# Designing a minibinder against Cas2

A tyrosine on a loop, beside strands rich in leucine, isoleucine and valine, marks this site on the bacterial CRISPR-associated endoribonuclease Cas2. The binder is a helical miniprotein of 82 residues.

Target sequence: MRRIYLITYDVCDAKRLRQIFKCLRGWGDHLQYSVFECQLTDADLLRCKAQMADILHHGEDQALVIDLGPAASRSETLVQAIGKPYSAMAAPCFVV

Starting binder sequence: SSKARIFFLLIRRIAQGGDVESVVAEIAKELGVSEEDVKKVLRKFLKLMESKNNEYMRILFKVFGKKNYEEAKELIKKYLSQ

Modelled complex:
């Protein structure tokens, strides 16, 4: 079962920043700047997190993985927030 | 790029209730860029907040902060219109 994840990062080094961007382009869609949307199985998420961990400096950088739930429930039934804010519950977040 | 770092810091600090003018000045100092460079990214940030495709911006605000999304949007608009 695939789930939707938002992944956002703060990477201090220019080389690592290029590496993390290139890495995440392989896993999902670039939305803006440091924000990606990825549709991943549990196994894919583990591999994605391992690749990010290999690139990031654990003392200087940060990446957050925000679980938005099953892909099927979001891609087909997402209601656009016209005039009202989106009222999603707090999504789980992983610090990488 | 500096723009990616600026964007991340803007979301985090504004969503946490930071004063927009202070956050812009702080980011500029920390990253060694001009305040105008930070404002350029903040203008795009505002456009994303105003767009119909703003779901992920609202989610990021909710994850990072206590500040009301609509209030933050209006404060950013006010700051940039000066």
């Amino acid at each position: 079962m695939r789930r939707i994840y938002l992944i956002t990062y703060d990477v201090c080094d220019a080389k690592r920043l290029r590496q993390i961007f290139k890495c995440l382009r392989g896993w999902g869609d670039h939305l803006q700047y440091s924000v990606f949307e990825c549709q991943l199985t549990d196994a894919d998420l583990l591999r994605c997190k391992a690749q990010m961990a290999d690139i990031l400096h654990h003392g200087e950088d940060q990446a957050l993985v925000i679980d938005l739930g099953p892909a099927a429930s979001r891609s087909e039934t997402l209601v656009q927030a016209i005039g009202k804010p989106y009222s999603a519950m707090a999504a789980p977040c992983f610090v990488v | 790029s500096s723009k990616a770092r600026i964007f991340f810091l803007l979301i985090r600090r504004i969503a946490q209730g930071g004063d927009v003018e202070s956050v812009v000045a702080e980011i500029a100092k920390e990253l060694g860029v001009s305040e105008e460079d930070v404002k350029k990214v903040l203008r795009k940030f505002l456009k994303l907040m105003e767009s119909k495709n703003n779901e992920y911006m609202r989610i990021l605000f909710k994850v990072f902060g206590k500040k009301n999304y609509e209030e933050a949007k209006e404060l950013i608009k006010k700051y940039l219109s000066q």

All structures here are modelled, and every verdict on binding is a prediction drawn from them, not a measurement. Each mutant is made from, and compared with, the best design so far, called the template. Substitutions are always in the binder, and target residues are marked as belonging to Cas2.

1. Q: What does L48Q, in helix 3, do to the starting design? A: The ranking is essentially unchanged. A hydrophobic side chain becomes a polar amide, but neither version is placed on Cas2 with confidence, so there are no reliable contacts to compare. The starting design remains the template.

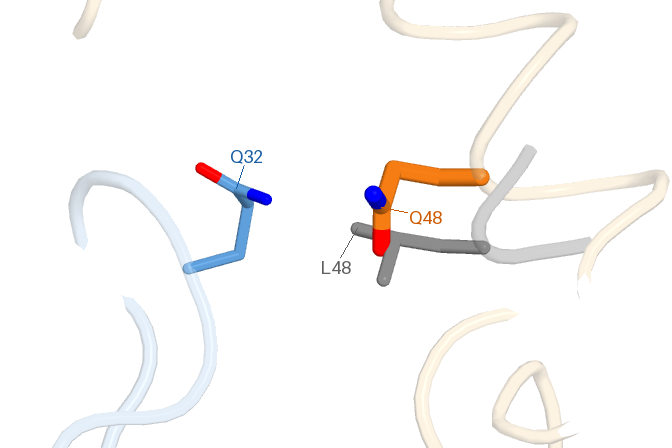
L48Q is shown with Cas2 Gln32, with the old side chain in gray, the new one in orange and the target in blue. These views use one predicted model apiece and draw its polar contacts as dashes; the text follows the consensus of the predictions, so the two can differ.

2. Q: How does R5F, in helix 1, fare? A: It ranks lower and is dropped. A flexible, positively charged side chain gives way to an aromatic ring. The charge may be useful, but the binder's position is too uncertain to show why.

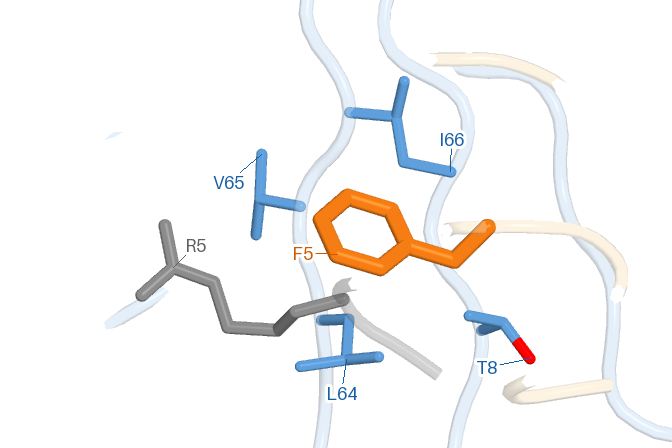
R5F is shown with Cas2 Thr8, Leu64, Val65 and Ile66, with the old binder laid onto the new pose.

3. Q: What follows from F8R+I59V, in helices 1 and 4? A: The mutant is predicted to bind more weakly and is set aside. Position 8 trades a ring for a charge, and position 59 loses a methyl group. Lost hydrophobic surface is a plausible cause, though no dependable contacts point to either substitution.

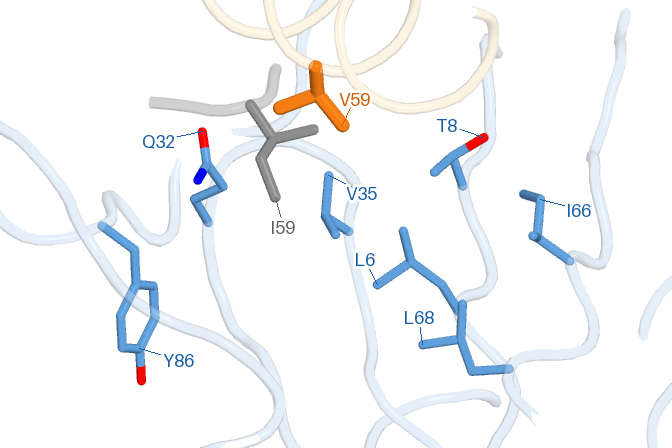
I59V is shown with Cas2 residues including Leu6, Thr8, Val35, Ile66 and Leu68.

4. Q: What about F8Y alone? A: This ranks lower, so the binder keeps Phe8. Tyrosine preserves the ring and adds only a hydroxyl, which hints that this helix 1 position prefers a nonpolar side chain. The docking is too unsettled to confirm it.

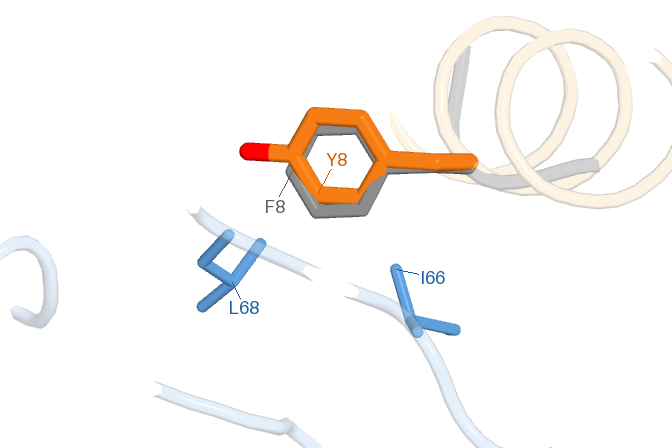
F8Y is shown with Cas2 Ile66 and Leu68, with the old binder overlaid on the new pose.

5. Q: How does the design respond to E55K+I59K, both in helix 4? A: Predicted binding weakens, and the pair is discarded. Lysines replace an acid and a hydrophobic residue, making the helix considerably more positive. Without a trustworthy placement, the effects of added charge and lost hydrophobicity cannot be separated.

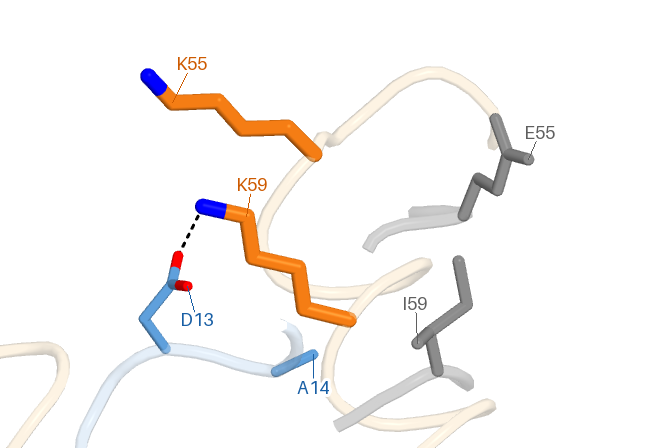
E55K+I59K is shown with Cas2 Asp13 and Ala14, with the old binder laid onto the new pose.

6. Q: What is the effect of F64W, in helix 4? A: The mutant ranks lower, and Phe64 stays in the binder. Tryptophan may be too bulky here, but that is a guess, since neither version settles convincingly on the target.

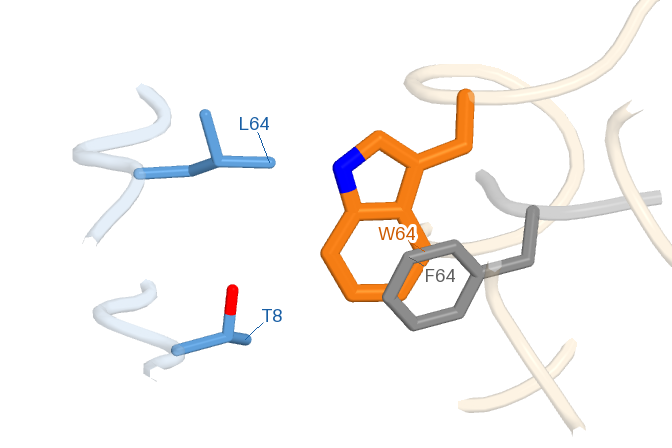
F64W is shown with Cas2 Thr8 and Leu64.

7. Q: Where does N54S+E55K rank? A: Lower than the template, which is retained. Serine shortens a polar loop residue, and lysine reverses the neighboring charge in helix 4. Both mutants carrying E55K have lost ground, but neither tests it alone or offers reliable contacts to explain the result.

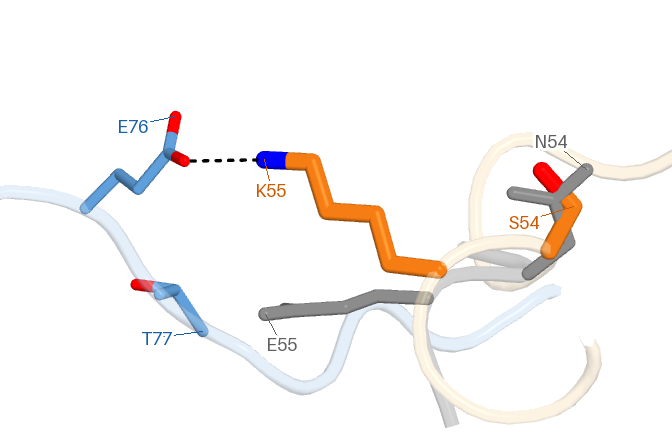
N54S+E55K is shown with Cas2 Glu76 and Thr77, with the old binder overlaid on the new pose.

8. Q: What happens with R12K+L48W, in helices 1 and 3? A: The modelled interface improves, and this mutant becomes the template. The binder now has a credible position on the target. Its Trp48 lies against Cas2 Gln32 and Val35, while its Lys12 only grazes Cas2 Gln62. The broad indole ring plausibly supplies an anchor that leucine and glutamine do not, although the two substitutions are not tested separately.

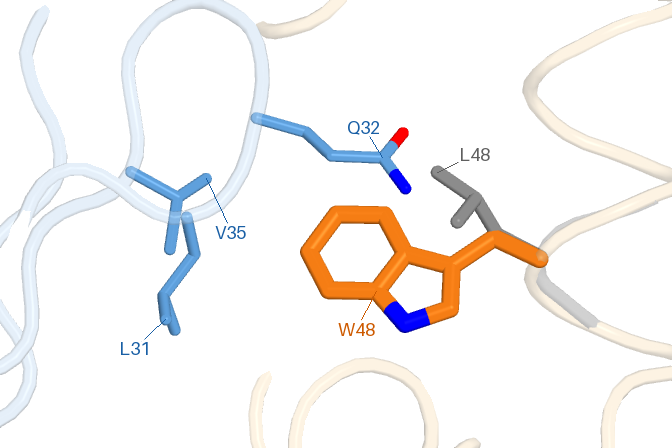
L48W is shown with Cas2 Leu31, Gln32 and Val35, with the old binder laid onto the new pose.

9. Q: What comes of F45I+N53K, in helix 3 and the following loop? A: The mutant is predicted to bind more tightly, and both substitutions are carried forward. One trims a hydrophobic side chain and the other adds a charge, yet neither position touches the target consistently, before or after. Binder Leu60 even loses its contact with Cas2 Val35. The contacts do not explain this gain.

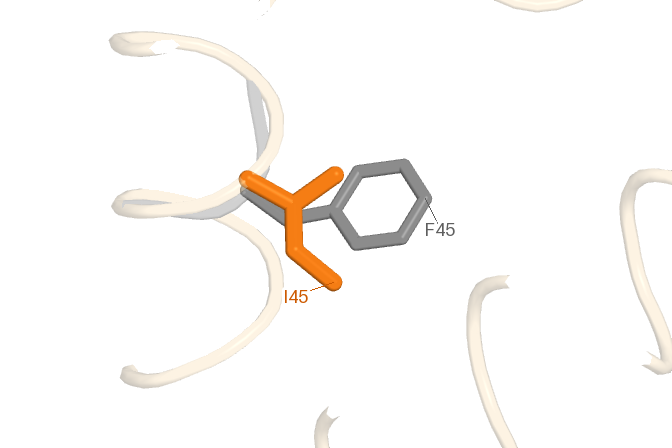
F45I is shown with the old binder overlaid on the new pose and no target residue near enough to draw.

10. Q: How does I27V, in helix 2, compare? A: It ranks about level, so the template stands. Neither isoleucine nor valine makes lasting contact with Cas2, which fits the lack of effect from removing a methyl group.

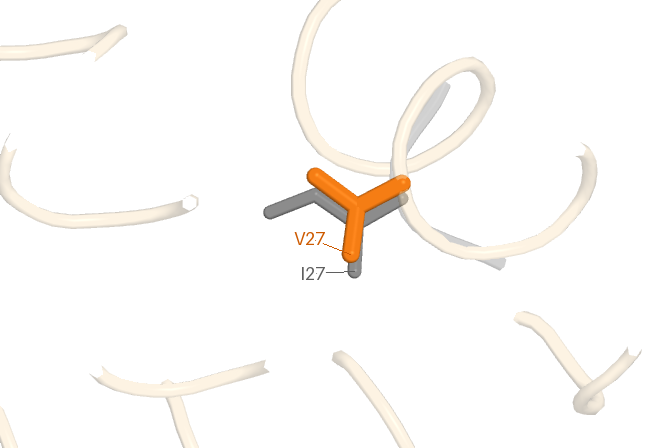
I27V is shown with no target residue close enough to draw.

11. Q: What does I11V+K44G, in helices 1 and 3, bring? A: The mutant ranks higher and takes over as the template. Position 11 has no stable target contact in either form. Binder Lys44 rests against Cas2 Tyr33, whereas the new glycine only brushes it, and binder Ala4 gains a contact with Cas2 Ser34. Removing bulk may let helix 1 settle against this target loop, though neither substitution can take sole credit.

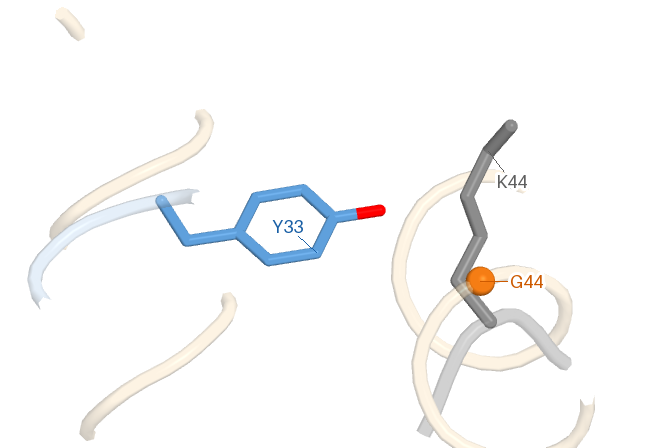
K44G is shown with Cas2 Tyr33.

12. Q: What is the result of Y56N+I59F, both in helix 4? A: The modelled interface deteriorates sharply, and the pair is rejected. In the template, Tyr56 packs against Cas2 Leu6, Leu31, Glu37 and Leu68 and hydrogen bonds to that glutamate, while Ile59 fits against Cas2 Leu6, Ile66 and Leu68. The mutant can no longer be placed reliably. Asparagine is probably too small and polar to cover these strands, and phenylalanine may crowd them.

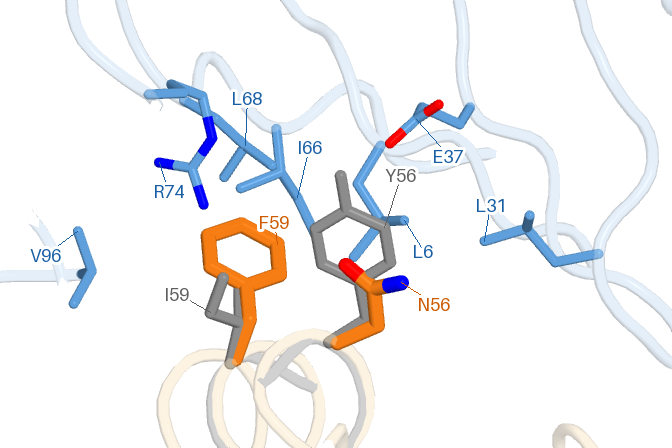
Y56N+I59F is laid onto the earlier pose, with Cas2 residues including Leu6, Leu31, Glu37, Ile66 and Leu68.

13. Q: How does G44Y+Y56I, in helices 3 and 4, turn out? A: It is predicted to bind far more weakly and is not kept. The new Tyr44 hydrogen bonds to Cas2 Gln32 and leans on both that residue and Cas2 Tyr33. However, Ile56 holds only Cas2 Leu6 and Leu31, giving up the target's Leu68 and Glu37, hydrogen bond included. The binder also shifts, and its Trp48 leaves Cas2 Val35. The added contacts apparently cannot make up for those lost on the strands.

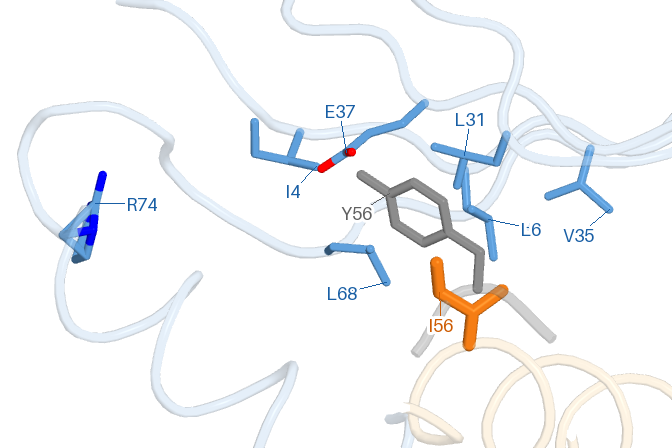
Y56I is shown with Cas2 residues including Leu6, Leu31, Val35, Glu37 and Leu68.

14. Q: What does R43K+W48L, both in helix 3, do? A: The mutant ranks lower, leaving the template in place. Position 43 keeps its charge and has no persistent target contact either way. Binder Leu48 still reaches Cas2 Gln32 but misses Cas2 Val35, which tryptophan covers. That lost hydrophobic packing is the likelier cause.

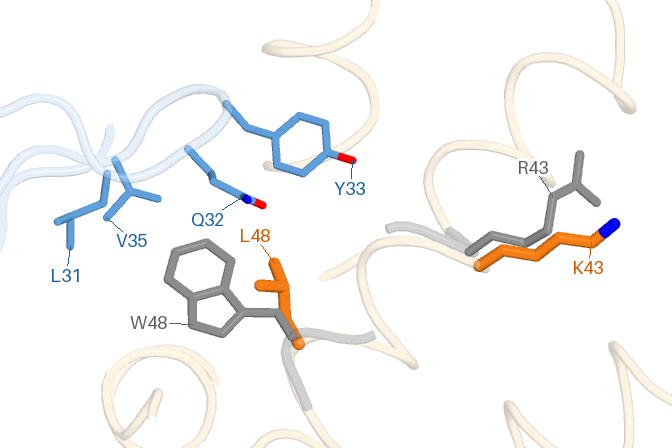
R43K+W48L is shown with Cas2 Leu31, Gln32, Tyr33 and Val35.

15. Q: And K12R+W48L, which restores the starting residues at both positions? A: Predicted binding is much weaker, and the template is unchanged. Binder Lys12 by now hydrogen bonds to Cas2 Gln62, and arginine does the same. Leu48 meets Cas2 Gln32 and Tyr33 but again misses Val35, while binder Ile59 loses Cas2 Ile66. Both W48L mutants point toward tryptophan at position 48, though their unequal losses suggest that the accompanying substitution matters too.

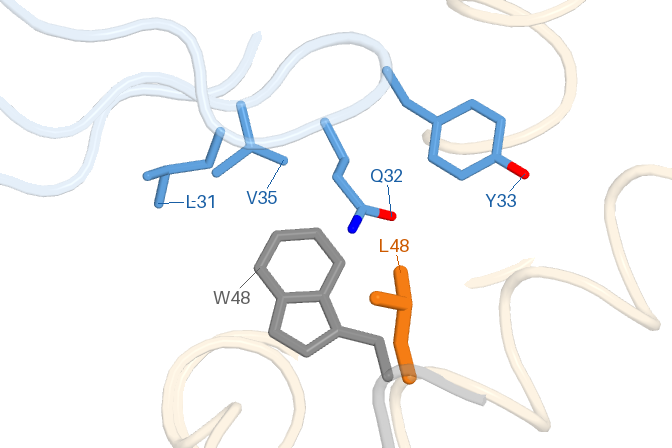
W48L is shown with Cas2 Leu31, Gln32, Tyr33 and Val35.

16. Q: How does the design take L60V+F64I, both in helix 4? A: It ranks far lower, and neither substitution survives. The template's Leu60 sits against Cas2 Leu6 and Thr8, and its Phe64 against Cas2 Leu64, whereas the mutant has no dependable binding position. Both replacements are hydrophobic but smaller and branched near the backbone, so they may fall short of the strands or suit the helix less well.

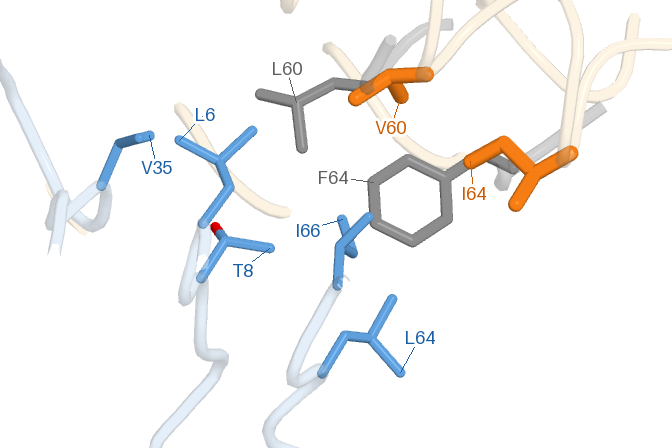
L60V+F64I is laid onto the earlier pose, with Cas2 Leu6, Thr8, Val35, Leu64 and Ile66.

17. Q: What follows from K66P, in the loop after helix 4? A: The modelled interface improves, making this the new template. Neither lysine nor proline keeps a contact with the target, and the hydrogen bond from binder Lys12 to Cas2 Gln62 disappears, so that bond seems dispensable. Proline may stiffen the loop in a useful shape, but the contacts do not account for the gain.

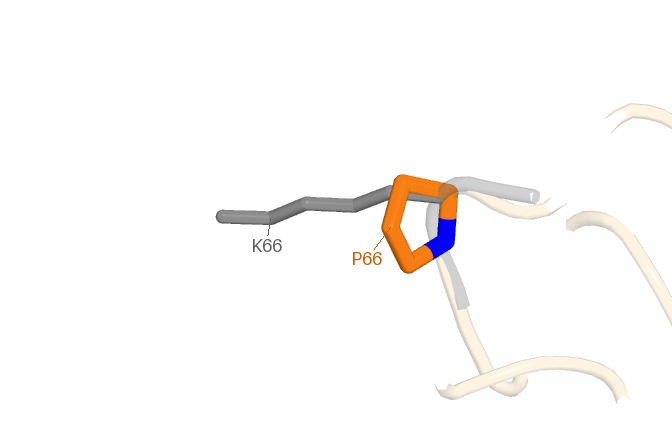
K66P is shown with no target residue near enough to draw.

18. Q: What happens with F7L+Y56I, in helices 1 and 4? A: The mutant is predicted to bind far more weakly and is discarded. In the template, Phe7 nestles against Cas2 Tyr33 and Val35, while Tyr56 spans Cas2 Leu6, Leu31 and Leu68 and hydrogen bonds to Cas2 Glu37. With both rings replaced by smaller aliphatic side chains, the binder's placement becomes uncertain. Every mutant lacking Tyr56 falls steeply, which suggests that it matters, although each carries a second substitution.

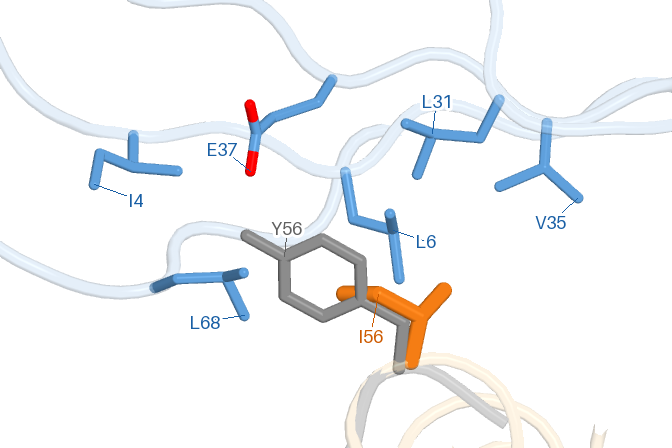
Y56I is laid onto the earlier pose, with Cas2 Ile4, Leu6, Leu31, Val35, Glu37 and Leu68.

The best design overall is mutant 17, which carries I11V+R12K+K44G+F45I+L48W+N53K+K66P. It ranks far higher than the starting design, and its interface is predicted with confidence.

Final binder sequence: SSKARIFFLLVKRIAQGGDVESVVAEIAKELGVSEEDVKKVLRGILKWMESKKNEYMRILFKVFGPKNYEEAKELIKKYLSQ

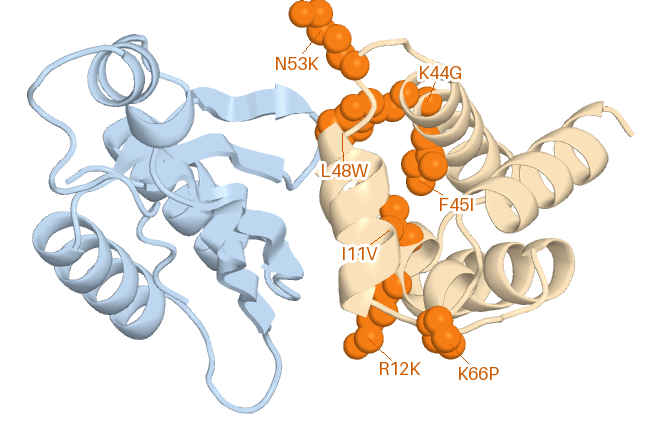
The whole final complex is shown with Cas2 in pale blue, the binder in pale orange and the side chains that differ from the start as orange spheres.

On the strands of Cas2, the predictions favor a closely fitted hydrophobic face from helix 4. A tyrosine at binder position 56 covers Cas2 Leu6, Leu31 and Leu68 while hydrogen bonding to Cas2 Glu37. Around it, Ile59 meets Cas2 Ile66 and Leu68, Leu60 meets Cas2 Leu6, Thr8 and Val35, Val63 meets Cas2 Ile66, and Phe64 meets Cas2 Leu64. In helix 3, position 48 appears to need a ring broad enough to reach both Cas2 Gln32 and Val35, as tryptophan does.

Around the loop bearing Cas2 Tyr33, the favored binder packs Lys3, Phe7 and Val41 against that tyrosine, has glycine at position 44, and makes a backbone hydrogen bond between its small Ala4 and Cas2 Ser34. Nearby, binder Arg5 forms a salt bridge with Cas2 Asp10 and lies along Cas2 Val11 and Cys12, while binder Phe8 covers Cas2 Thr8, Tyr9, Asp10 and Gln62. Away from the interface, proline is favored at binder position 66.

The predictions argue against shrinking the side chains at binder positions 7, 48, 56, 60 and 64, although that evidence comes from paired substitutions. R5F, F8Y and F64W each rank lower alone, albeit in a design whose docking is uncertain. Hydrophobicity by itself appears insufficient: the modelled site favors side chains of a particular size and shape, with polar partners for Cas2 Asp10 and Glu37.